# Reshaping a helical minibinder against a GyrI-like protein

The target is a GyrI-like domain-containing protein from Actinomycetota, and the binder is a 65-residue miniprotein with three helices. Every structure here is a computed model, and every binding outcome is a prediction rather than a measurement.

Target sequence: MSAMLEAEVKRTEPMTVAYIVMSGSYDQIPQAMGRLYGWLGGKGLRPEGMPHGVYLTDPAEGPIEQARWEVWAPVTDEAAEMPADAAGLGVKRVPAMLVAAAMHKGPYESIGATYEGLMRWVTEHGYHVSGPPEEVYFSDPSLVPPEEYLTEVLVPVAT

Starting binder: MKTLEEKYEEAYEIFEEMFNEWLEENGIEPTPEGLAKLNRKGNPAIAIEFLVADFFLLMRILEED

This is the structural model for those sequences.
């Protein structure tokens, strides 16, 4: 069972992200993306890497209306930092972090099994979780079937 | 030649169309009552799928001359 999970601890590369802080239901995604895109366009910024999702609350542990999460779009390191505004839009430098990481292969709805395996691996290897989980999405859904989606799960850890 | 802002607007319009088409294909009304089904299920996979699909579409649009 754990032999099917290929986990590692690594130090991430620092990056600059444009981001939006989201709260409440996932049906707000179209409106949130419209706000982010309008704001990026107004700032002259382009995505320079894969999309990230950062989950500030566990969506399995409460009503979805109480979920808090962020969407990150990597941008040039030349973008000036900006604290999140009243709409939740900002630019921040994400520092290098020590993370436990595992690749999830398959549909997004099955990602819970990868989290469970990774959390077990973290504990077994003497680490504890030190921050919210992050997902990096590598697969274009128009080009690959869901069983081939690749998503990296990153969990900040400390000893 | 499209400006960066026009490219972002195009990506958003396509995303909105994709979302509405998915709702129709799944029998979800584009009304508050229909959308409440998404919230009740608490299924982030739906949101992730649209977010990722939209982001890749945007990157393709931004690369066009």
């Amino acid at each position: 069972m754990s032999a099917m999970l290929e986990a590692e601890v690594k130090r991430t590369e620092p990056m600059t992200v444009a981001y939006i802080v989201m709260s409440g239901s996932y049906d707000q995604i179209p409106q949130a993306m419209g706000r982010l895109y309008g704001w990026l366009g107004g700032k002259g910024l382009r995505p320079e890497g894969m999309p990230h999702g950062v989950y500030l609350t566990d969506p399995a542990e409460g009503p979805i209306e109480q979920a808090r999460w962020e969407v990150w779009a990597p941008v040039t390191d030349e973008a000036a930092e900006m604290p999140a505004d009243a709409a939740g839009l900002g630019v921040k430098r994400v520092p290098a972090m020590l993370v436990a990481a595992a690749m999830h292969k398959g549909p997004y709805e099955s990602i819970g099994a990868t989290y469970e395996g990774l959390m077990r691996w973290v504990t077994e290897h003497g680490y504890h979780v030190s921050g919210p989980p992050e997902e990096v999405y590598f697969s274009d859904p128009s080009l690959v079937p869901p069983e081939e989606y690749l998503t990296e799960v990153l969990v900040p850890v400390a000893t | 030649m499209k400006t960066l802002e026009e490219k972002y607007e195009e990506a958003y319009e396509i995303f909105e169309e994709m979302f509405n088409e998915w709702l129709e294909e799944n029998g979800i009304e584009p009304t508050p009552e229909g959308l409440a089904k998404l919230n009740r299920k608490g299924n982030p996979a739906i949101a992730i799928e649209f977010l990722v699909a939209d982001f890749f579409l945007l990157m393709r649009i931004l690369e066009e001359d």

The binder's first helix lies along target residues I29 to R46, and its second touches target D27. Its third sets I48, L51, V52, F55 and F56 against a largely hydrophobic surface that includes target P51, W69, Y108 and Y137. Each variant mutates the binder and is compared with its parent, the best design so far.

## K to E at position 7, L to W at position 58

Binder K7 sits near the like-charged target R46, and L58 rests on target Y37. Introducing glutamate and tryptophan is predicted to lower binding sharply, so the parent stays. No reliable complex emerges. The charge swap looks sensible, but any benefit may be masked by tryptophan's bulk.

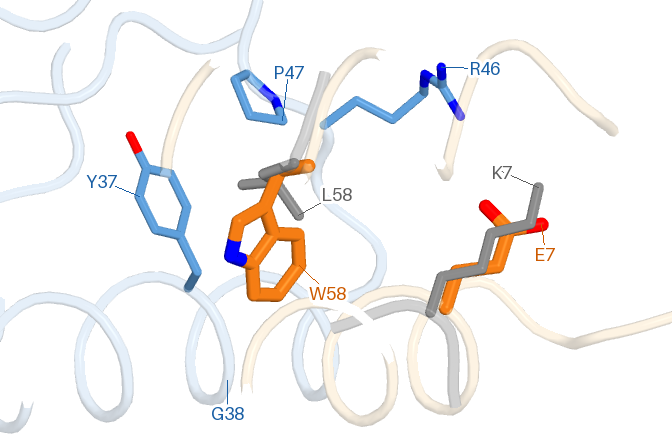
L to W at position 58 and K to E at position 7 near target Y37 and R46, with old side chains gray, new ones orange and target residues blue. Throughout, dashed lines are the polar contacts of just the one model drawn; some don't hold up in repeat predictions, and the text doesn't count them.

## F to V at position 56, M to A at position 59

Binder F56 covers target M50 and F138 through D140, while M59 grazes target G49 and M50. When it comes to shrinking both, predicted binding gets much worse, and the pair is dropped. The binder finds no convincing position, plausibly because too much hydrophobic surface is gone.

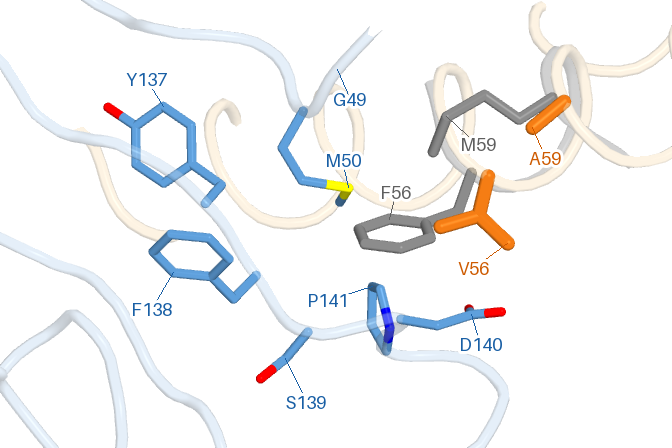
F to V at position 56 and M to A at position 59, near target M50 and F138 through D140.

## P to V at position 44, L to A at position 58, M to F at position 59

Binder P44 skims target Y26 and P59, L58 meets target Y37, and M59 brushes target M50. In the modeled complex, this variant reduces affinity and is set aside. V44 reaches target P59 and I64, and F59 meets target P47. A58 still touches target Y37, but that tyrosine loses contact with binder A11 and its hydrogen bond to D54, which may outweigh the gains.

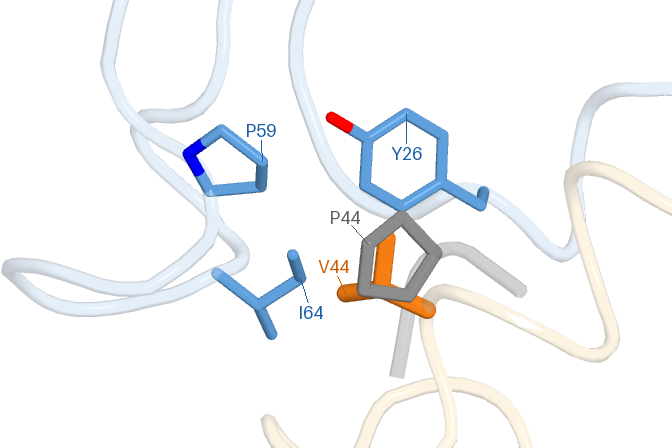
P to V at position 44, beside target Y26, P59 and I64.

## Y to F at position 8, L to R at position 35, I to Y at position 48, F to W at position 55

Binder Y8 hydrogen-bonds to the target's L45 backbone, and L35 touches target D27. I48 lies against target Y108 and Y137, and F55 against target P47, P51 and A73. Computed against the parent, the outcome is strongly negative, and nothing is kept. There is no dependable pose, though larger rings at 48 and 55 could crowd the interface.

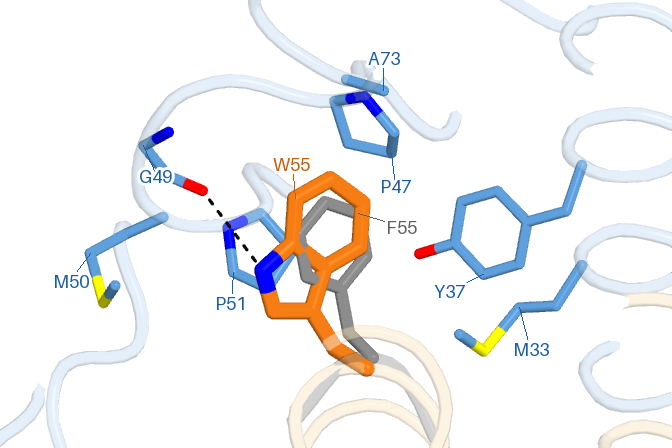
F to W at position 55, among target P47, P51 and A73.

## F to P at position 15, N to L at position 39, P to V at position 44

Binder F15 contacts target I29 and P30, N39 hydrogen-bonds to target S25, and P44 skims target Y26. Introducing these mutations is expected to lower binding greatly, so the parent stands. The complex is unresolved, but proline, a helix breaker placed inside helix 1, is a reasonable suspect.

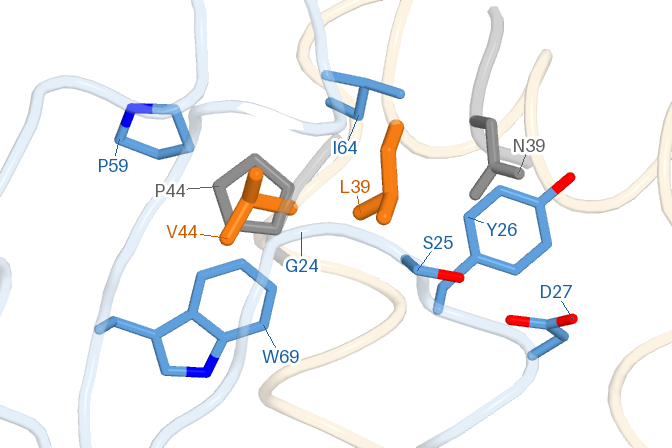
N to L at position 39 and P to V at position 44, near target S25, Y26 and P59.

## A to T at position 11, Y to M at position 12, I to T at position 48, L to Y at position 62

Binder A11, Y12, I48 and L62 touch target Y37, G34, Y137 and P47, respectively. With this set, predicted binding gets much worse, and it is discarded. No trustworthy pose results. Polar threonine may suit the aromatic surroundings of position 48 poorly.

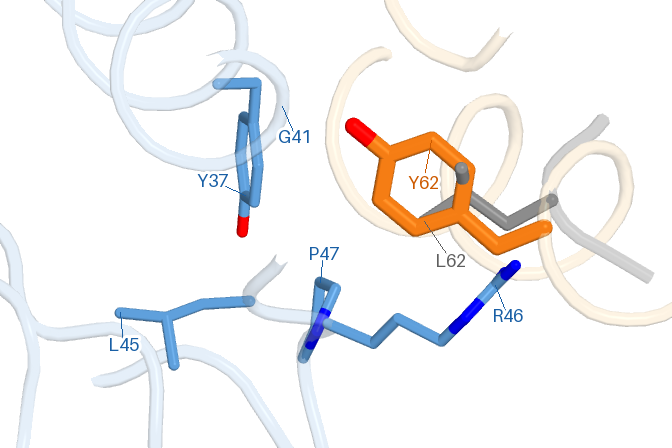
L to Y at position 62, near target L45, R46 and P47.

## N to G at position 39, P to R at position 44, E to K at position 49

Binder N39 and E49 hydrogen-bond to target S25 and Y149, respectively, while P44 only brushes target Y26 and P59. For the modeled complex, this is an affinity-enhancing change, and it becomes the parent.

Both hydrogen bonds disappear, but R44 lies along target Y26, Y55 and P59, hydrogen-bonds to that Y55 and forms a salt bridge with target E135. K49 meets target P141, and binder R40 now bonds to the target backbone at D58 and P59. R44 probably contributes, since arginine can run past rings and deliver a charge beyond them, though its effect is not isolated.

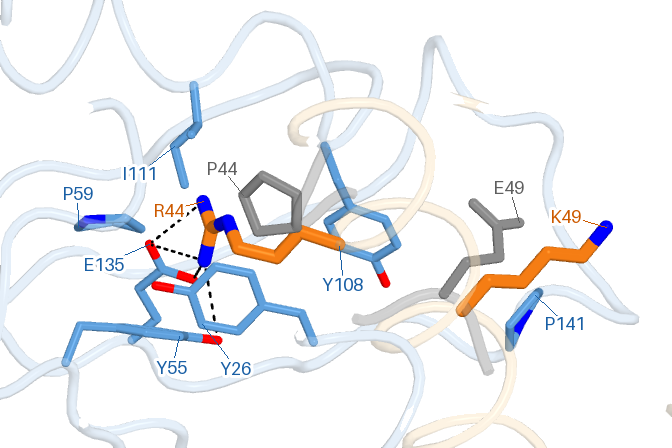
P to R at position 44 and E to K at position 49, with target Y26, Y55, E135 and P141.

## R to K at position 44, D to G at position 54

Binder R44 engages target Y55 and E135, and D54 leans on target Y37. Computed against the parent, the outcome is negative, so both residues stay. K44 preserves the salt bridge but loses the hydrogen bond, and G54 scarcely reaches target M33. Charge alone may be insufficient, or glycine may loosen the helix.

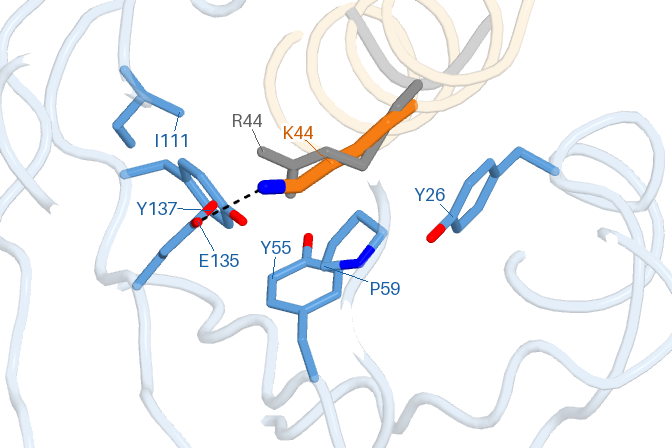
R to K at position 44, with target Y26, Y55 and E135.

## F to W at position 19, L to F at position 35

Binder F19 grazes target P30, and L35 sits on target D27. Introducing the larger aromatics is predicted to raise binding, and both carry forward. W19 settles onto target P30, F35 keeps the D27 contact, and binder N43 gains hydrogen bonds to target Y26 and D27. The broader rings likely fill slack at this edge.

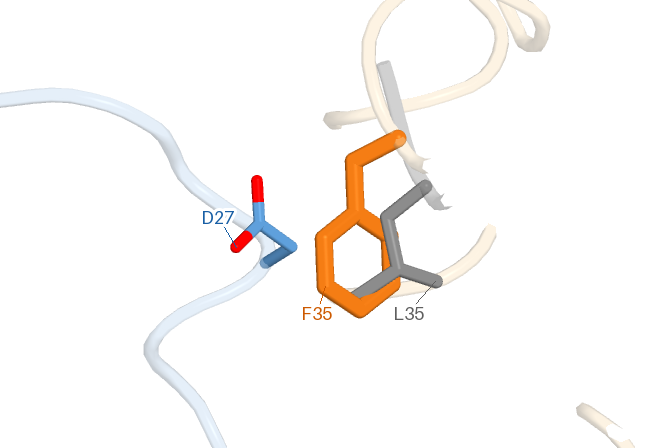
L to F at position 35, beside target D27.

## F to V at position 50, D to F at position 54, F to W at position 56, L to T at position 62

Binder F50 has no lasting target contact, while D54, F56 and L62 touch target Y37, F138 and R46, respectively. Here, predicted binding gets much worse, and the parent remains. V50 reaches target I29 and F54 adds target M33. W56 bonds to the target's S139 backbone but leaves F138, and T62 nearly lets go. The new contacts may come at the expense of overall fit.

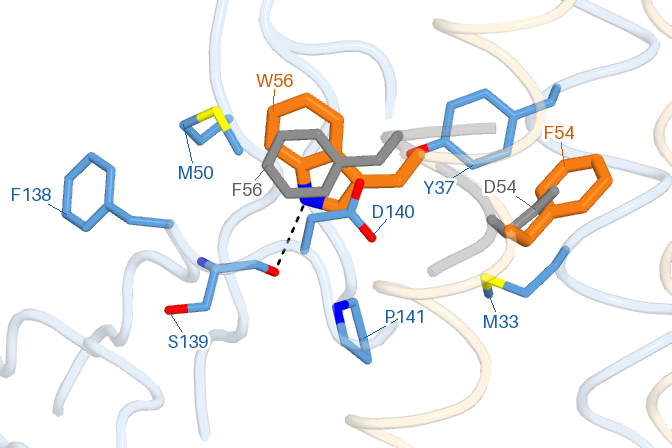
F to W at position 56 and D to F at position 54, with target M33, Y37, M50 and S139.

## L to I at position 4, F to M at position 15, R to K at position 44, L to Y at position 62

Binder L4, F15, R44 and L62 meet target G44, P30, Y55 and R46, respectively. In the modeled complex, this variant reduces affinity and is not kept. I4 shifts to target G41, and Y62 bonds to the target backbone at L40 and L45. However, binder Y8 loses its own bond there, M15 disengages and K44 lacks the bond to target Y55, probably a poor trade.

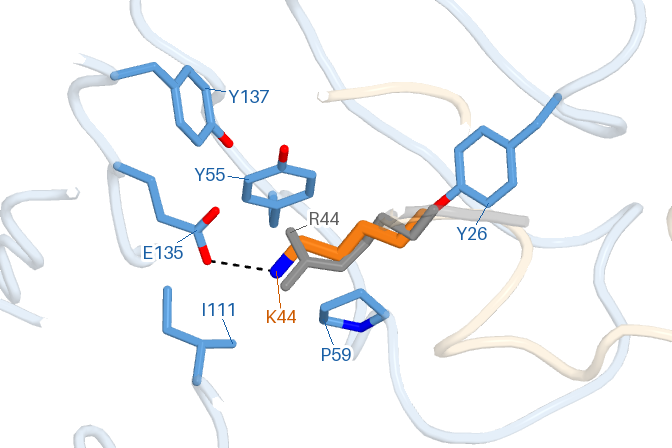
R to K at position 44, near target Y55, P59 and E135.

## A to E at position 45, F to N at position 50

Binder A45 touches target E109, while F50 makes no consistent contact. The computed outcome against the parent is strongly negative, and both mutations are rejected. E45 meets target Y108 but sits close to E109, where repulsion is likely. N50 hardly reaches target I29, and losing phenylalanine might also weaken the binder's own core.

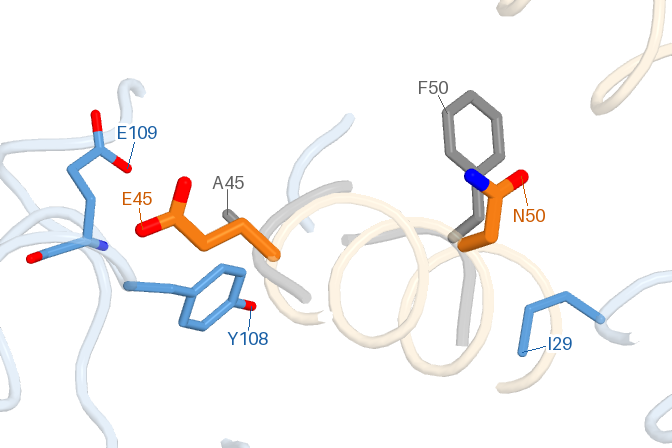
A to E at position 45 and F to N at position 50, with target I29, Y108 and E109.

## K to R at position 2, N to R at position 43, L to M at position 51, E to D at position 63

Binder K2 is off the interface, N43 bonds to target Y26 and D27, L51 nestles among target I29, M33, V71 and Y137, and E63 brushes target R46. Introducing these mutations is predicted to raise binding, making this the parent.

R43 forms a salt bridge with target D27 and a hydrogen bond with target S25, while D63 pairs with target R46. M51 keeps the same neighbors, and R2 stays uninvolved. Better charge pairing is a plausible reason, perhaps helped by methionine's flexibility.

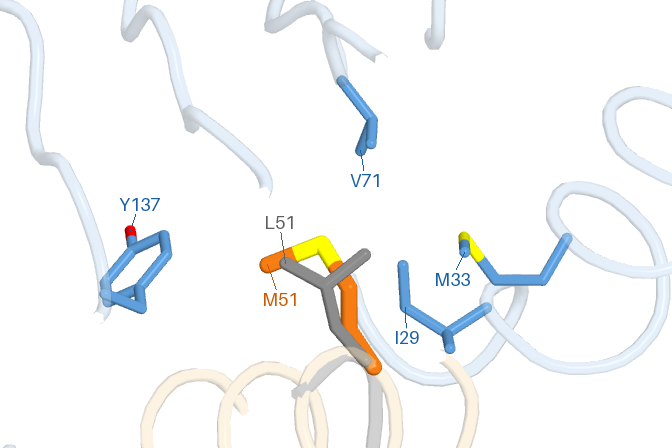
L to M at position 51, among target I29, M33, V71 and Y137.

## W to F at position 19, R to M at position 44, M to L at position 51, D to E at position 63

Binder W19 rests on target P30 and M51 on target V71, while R44 and D63 pair with target E135 and R46. When it comes to this combination, predicted binding gets much worse, and it is dropped. M44 and L51 retain their packing, but F19 pulls back and the salt bridges from binder positions 43, 44 and 63 vanish. Packing apparently cannot replace those polar links.

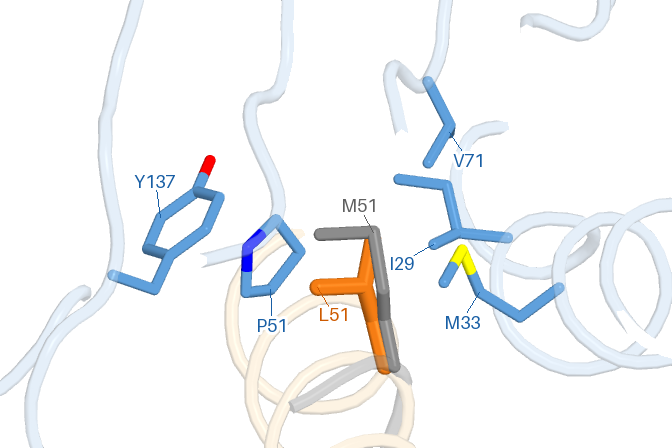
M to L at position 51, among target M33, P51, V71 and Y137.

## F to V at position 35, R to Q at position 40, I to D at position 48, K to F at position 49

Binder F35 touches target D27, R40 bonds to the target's P59 to G62 loop, I48 meets target Y108 and Y137, and K49 meets target P141. Computed against the parent, the outcome is strongly negative, so nothing carries over. The binder's placement is uncertain, but burying aspartate against the tyrosines would likely be costly.

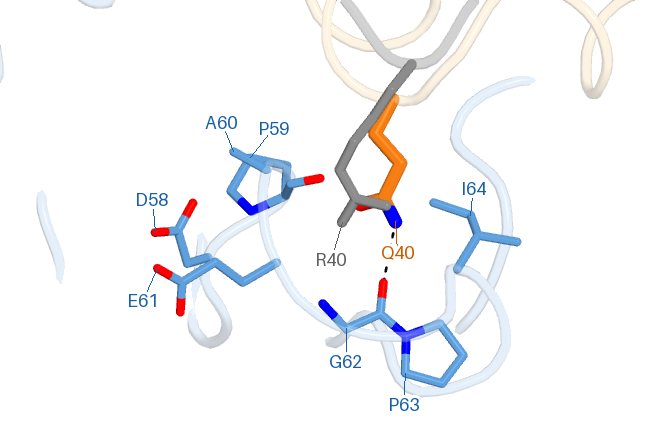
R to Q at position 40, beside target residues D58 through I64.

## Y to H at position 8, R to K at position 40, D to N at position 54, L to W at position 58

Binder Y8, D54 and L58 all touch target Y37, while R40 holds the backbone around target P59. Introducing these mutations is expected to lower binding substantially, leaving the parent in place. H8, K40 and N54 all form hydrogen bonds, and W58 adds target L40. Yet binder R43 loses its links to target S25 and D27, and R44 its bond to target Y55, suggesting an unfavorable shift of the helix.

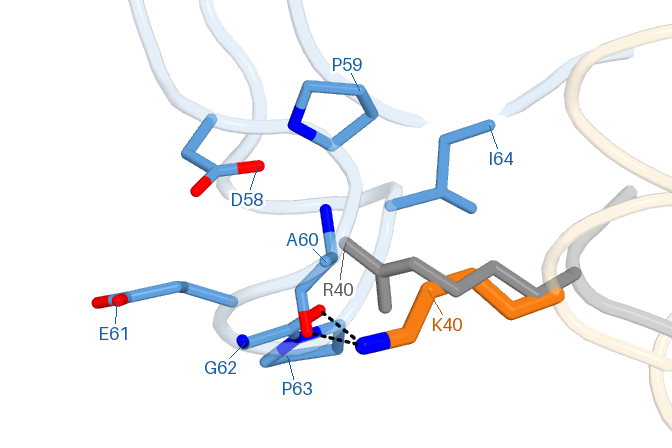
R to K at position 40, near target P59, A60, E61 and G62.

## Y to V at position 12, I to L at position 14, G to E at position 42, I to V at position 46

Of these binder residues, only Y12 steadily touches the target, at G34. For the modeled complex, the variant enhances affinity and becomes the parent. V12 keeps that contact and the other three stay off the interface. Binder F15 spreads onto target M33, G34 and Y37, although R43 loses its links to target S25 and D27. Valine may make room for F15, and replacing glycine may steady helix 3, but the contacts do not settle the cause.

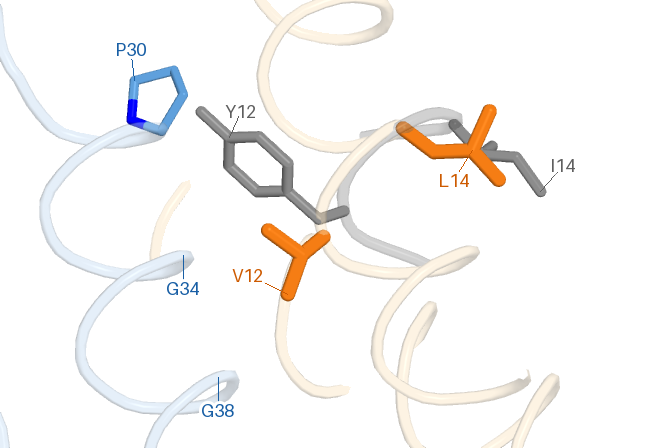
Y to V at position 12 and I to L at position 14, with target P30, G34 and G38.

## P to W at position 32, K to R at position 49, D to E at position 54, L to M at position 58

Binder P32 grazes target D27, while K49, D54 and L58 meet target P141, M33 and P47, respectively. With these mutations, predicted binding gets worse, and the parent holds. W32 reaches target S25 and I64, R49 bonds to the target's P141 backbone, and E54 and M58 touch target Y37. Binder F15, however, loses target P30, M33 and G34, which may cost more.

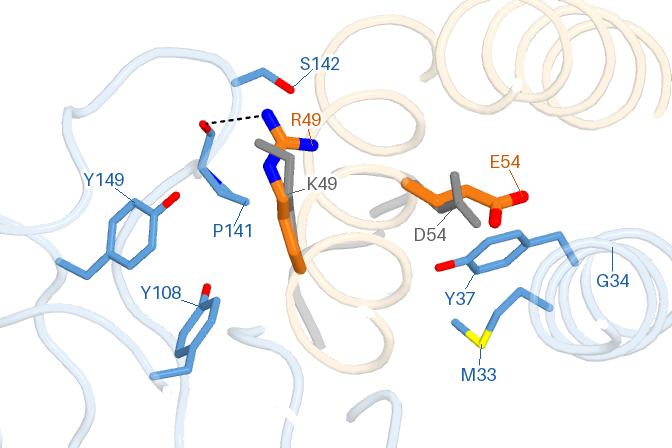
K to R at position 49 and D to E at position 54, with target M33, Y37 and P141.

## F to M at position 15, W to M at position 19, F to L at position 35, M to A at position 51

The binder's F15, W19 and F35 cover target residues between Y26 and Y37, and M51 reaches target W69, V71 and Y137. Computed against the parent, the outcome is negative, and the variant is set aside. M15 keeps only target P30, M19 and L35 make faint contact, and A51 touches just target I29, P30 and M33. The smaller side chains probably leave the interface underfilled.

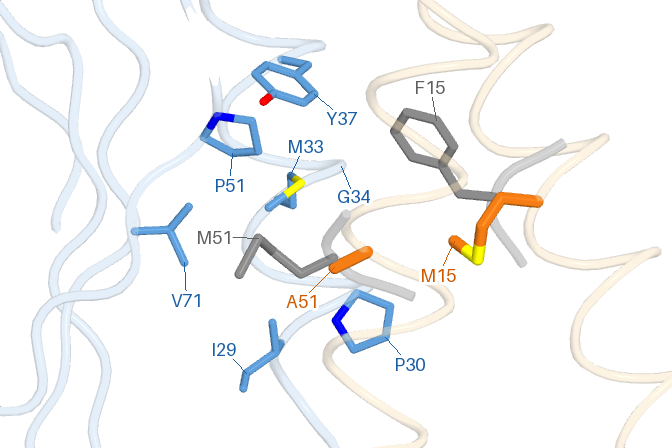
M to A at position 51 and F to M at position 15, with target I29, P30, M33 and V71.

## What this target wants

The best design combines the mutations kept at positions 39, 44 and 49, then 19 and 35, then 2, 43, 51 and 63, and finally 12, 14, 42 and 46. It is predicted to bind far better than the start, with a confidently modeled interface.

Final binder: MRTLEEKYEEAVELFEEMWNEWLEENGIEPTPEGFAKLGRKERRAVAIKFMVADFFLLMRILDED

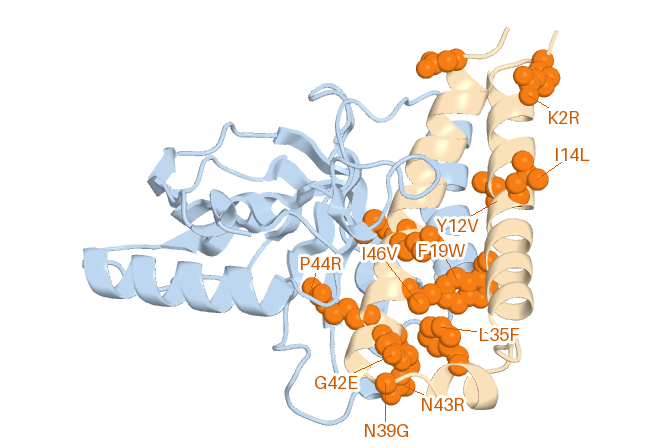
The final complex, with the target pale blue, the binder pale orange and side chains that differ from the start as orange spheres.

Because the mutations come in groups, single-position lessons are inferences. The predictions favor a hydrophobic face on binder helix 3, with I48 against target Y108 and Y137, M51 reaching target W69 and V71, and V52, F55, F56 and L58 left as they are. They also favor aromatics at binder positions 15, 19 and 35 over the target's Y26 to Y37 stretch, with binder Y8 bonding to the target backbone.

Around that core, they favor well-matched polar partners: binder R44 for target E135 and Y55, R40 for the backbone near target P59, and D63 for target R46. They disfavor an acid at binder position 45, polar or bulky replacements at 48, resizing at 56 or 58, and proline in the middle of helix 1. Above all, they discourage gaining new contacts at the cost of those that already seat the binder.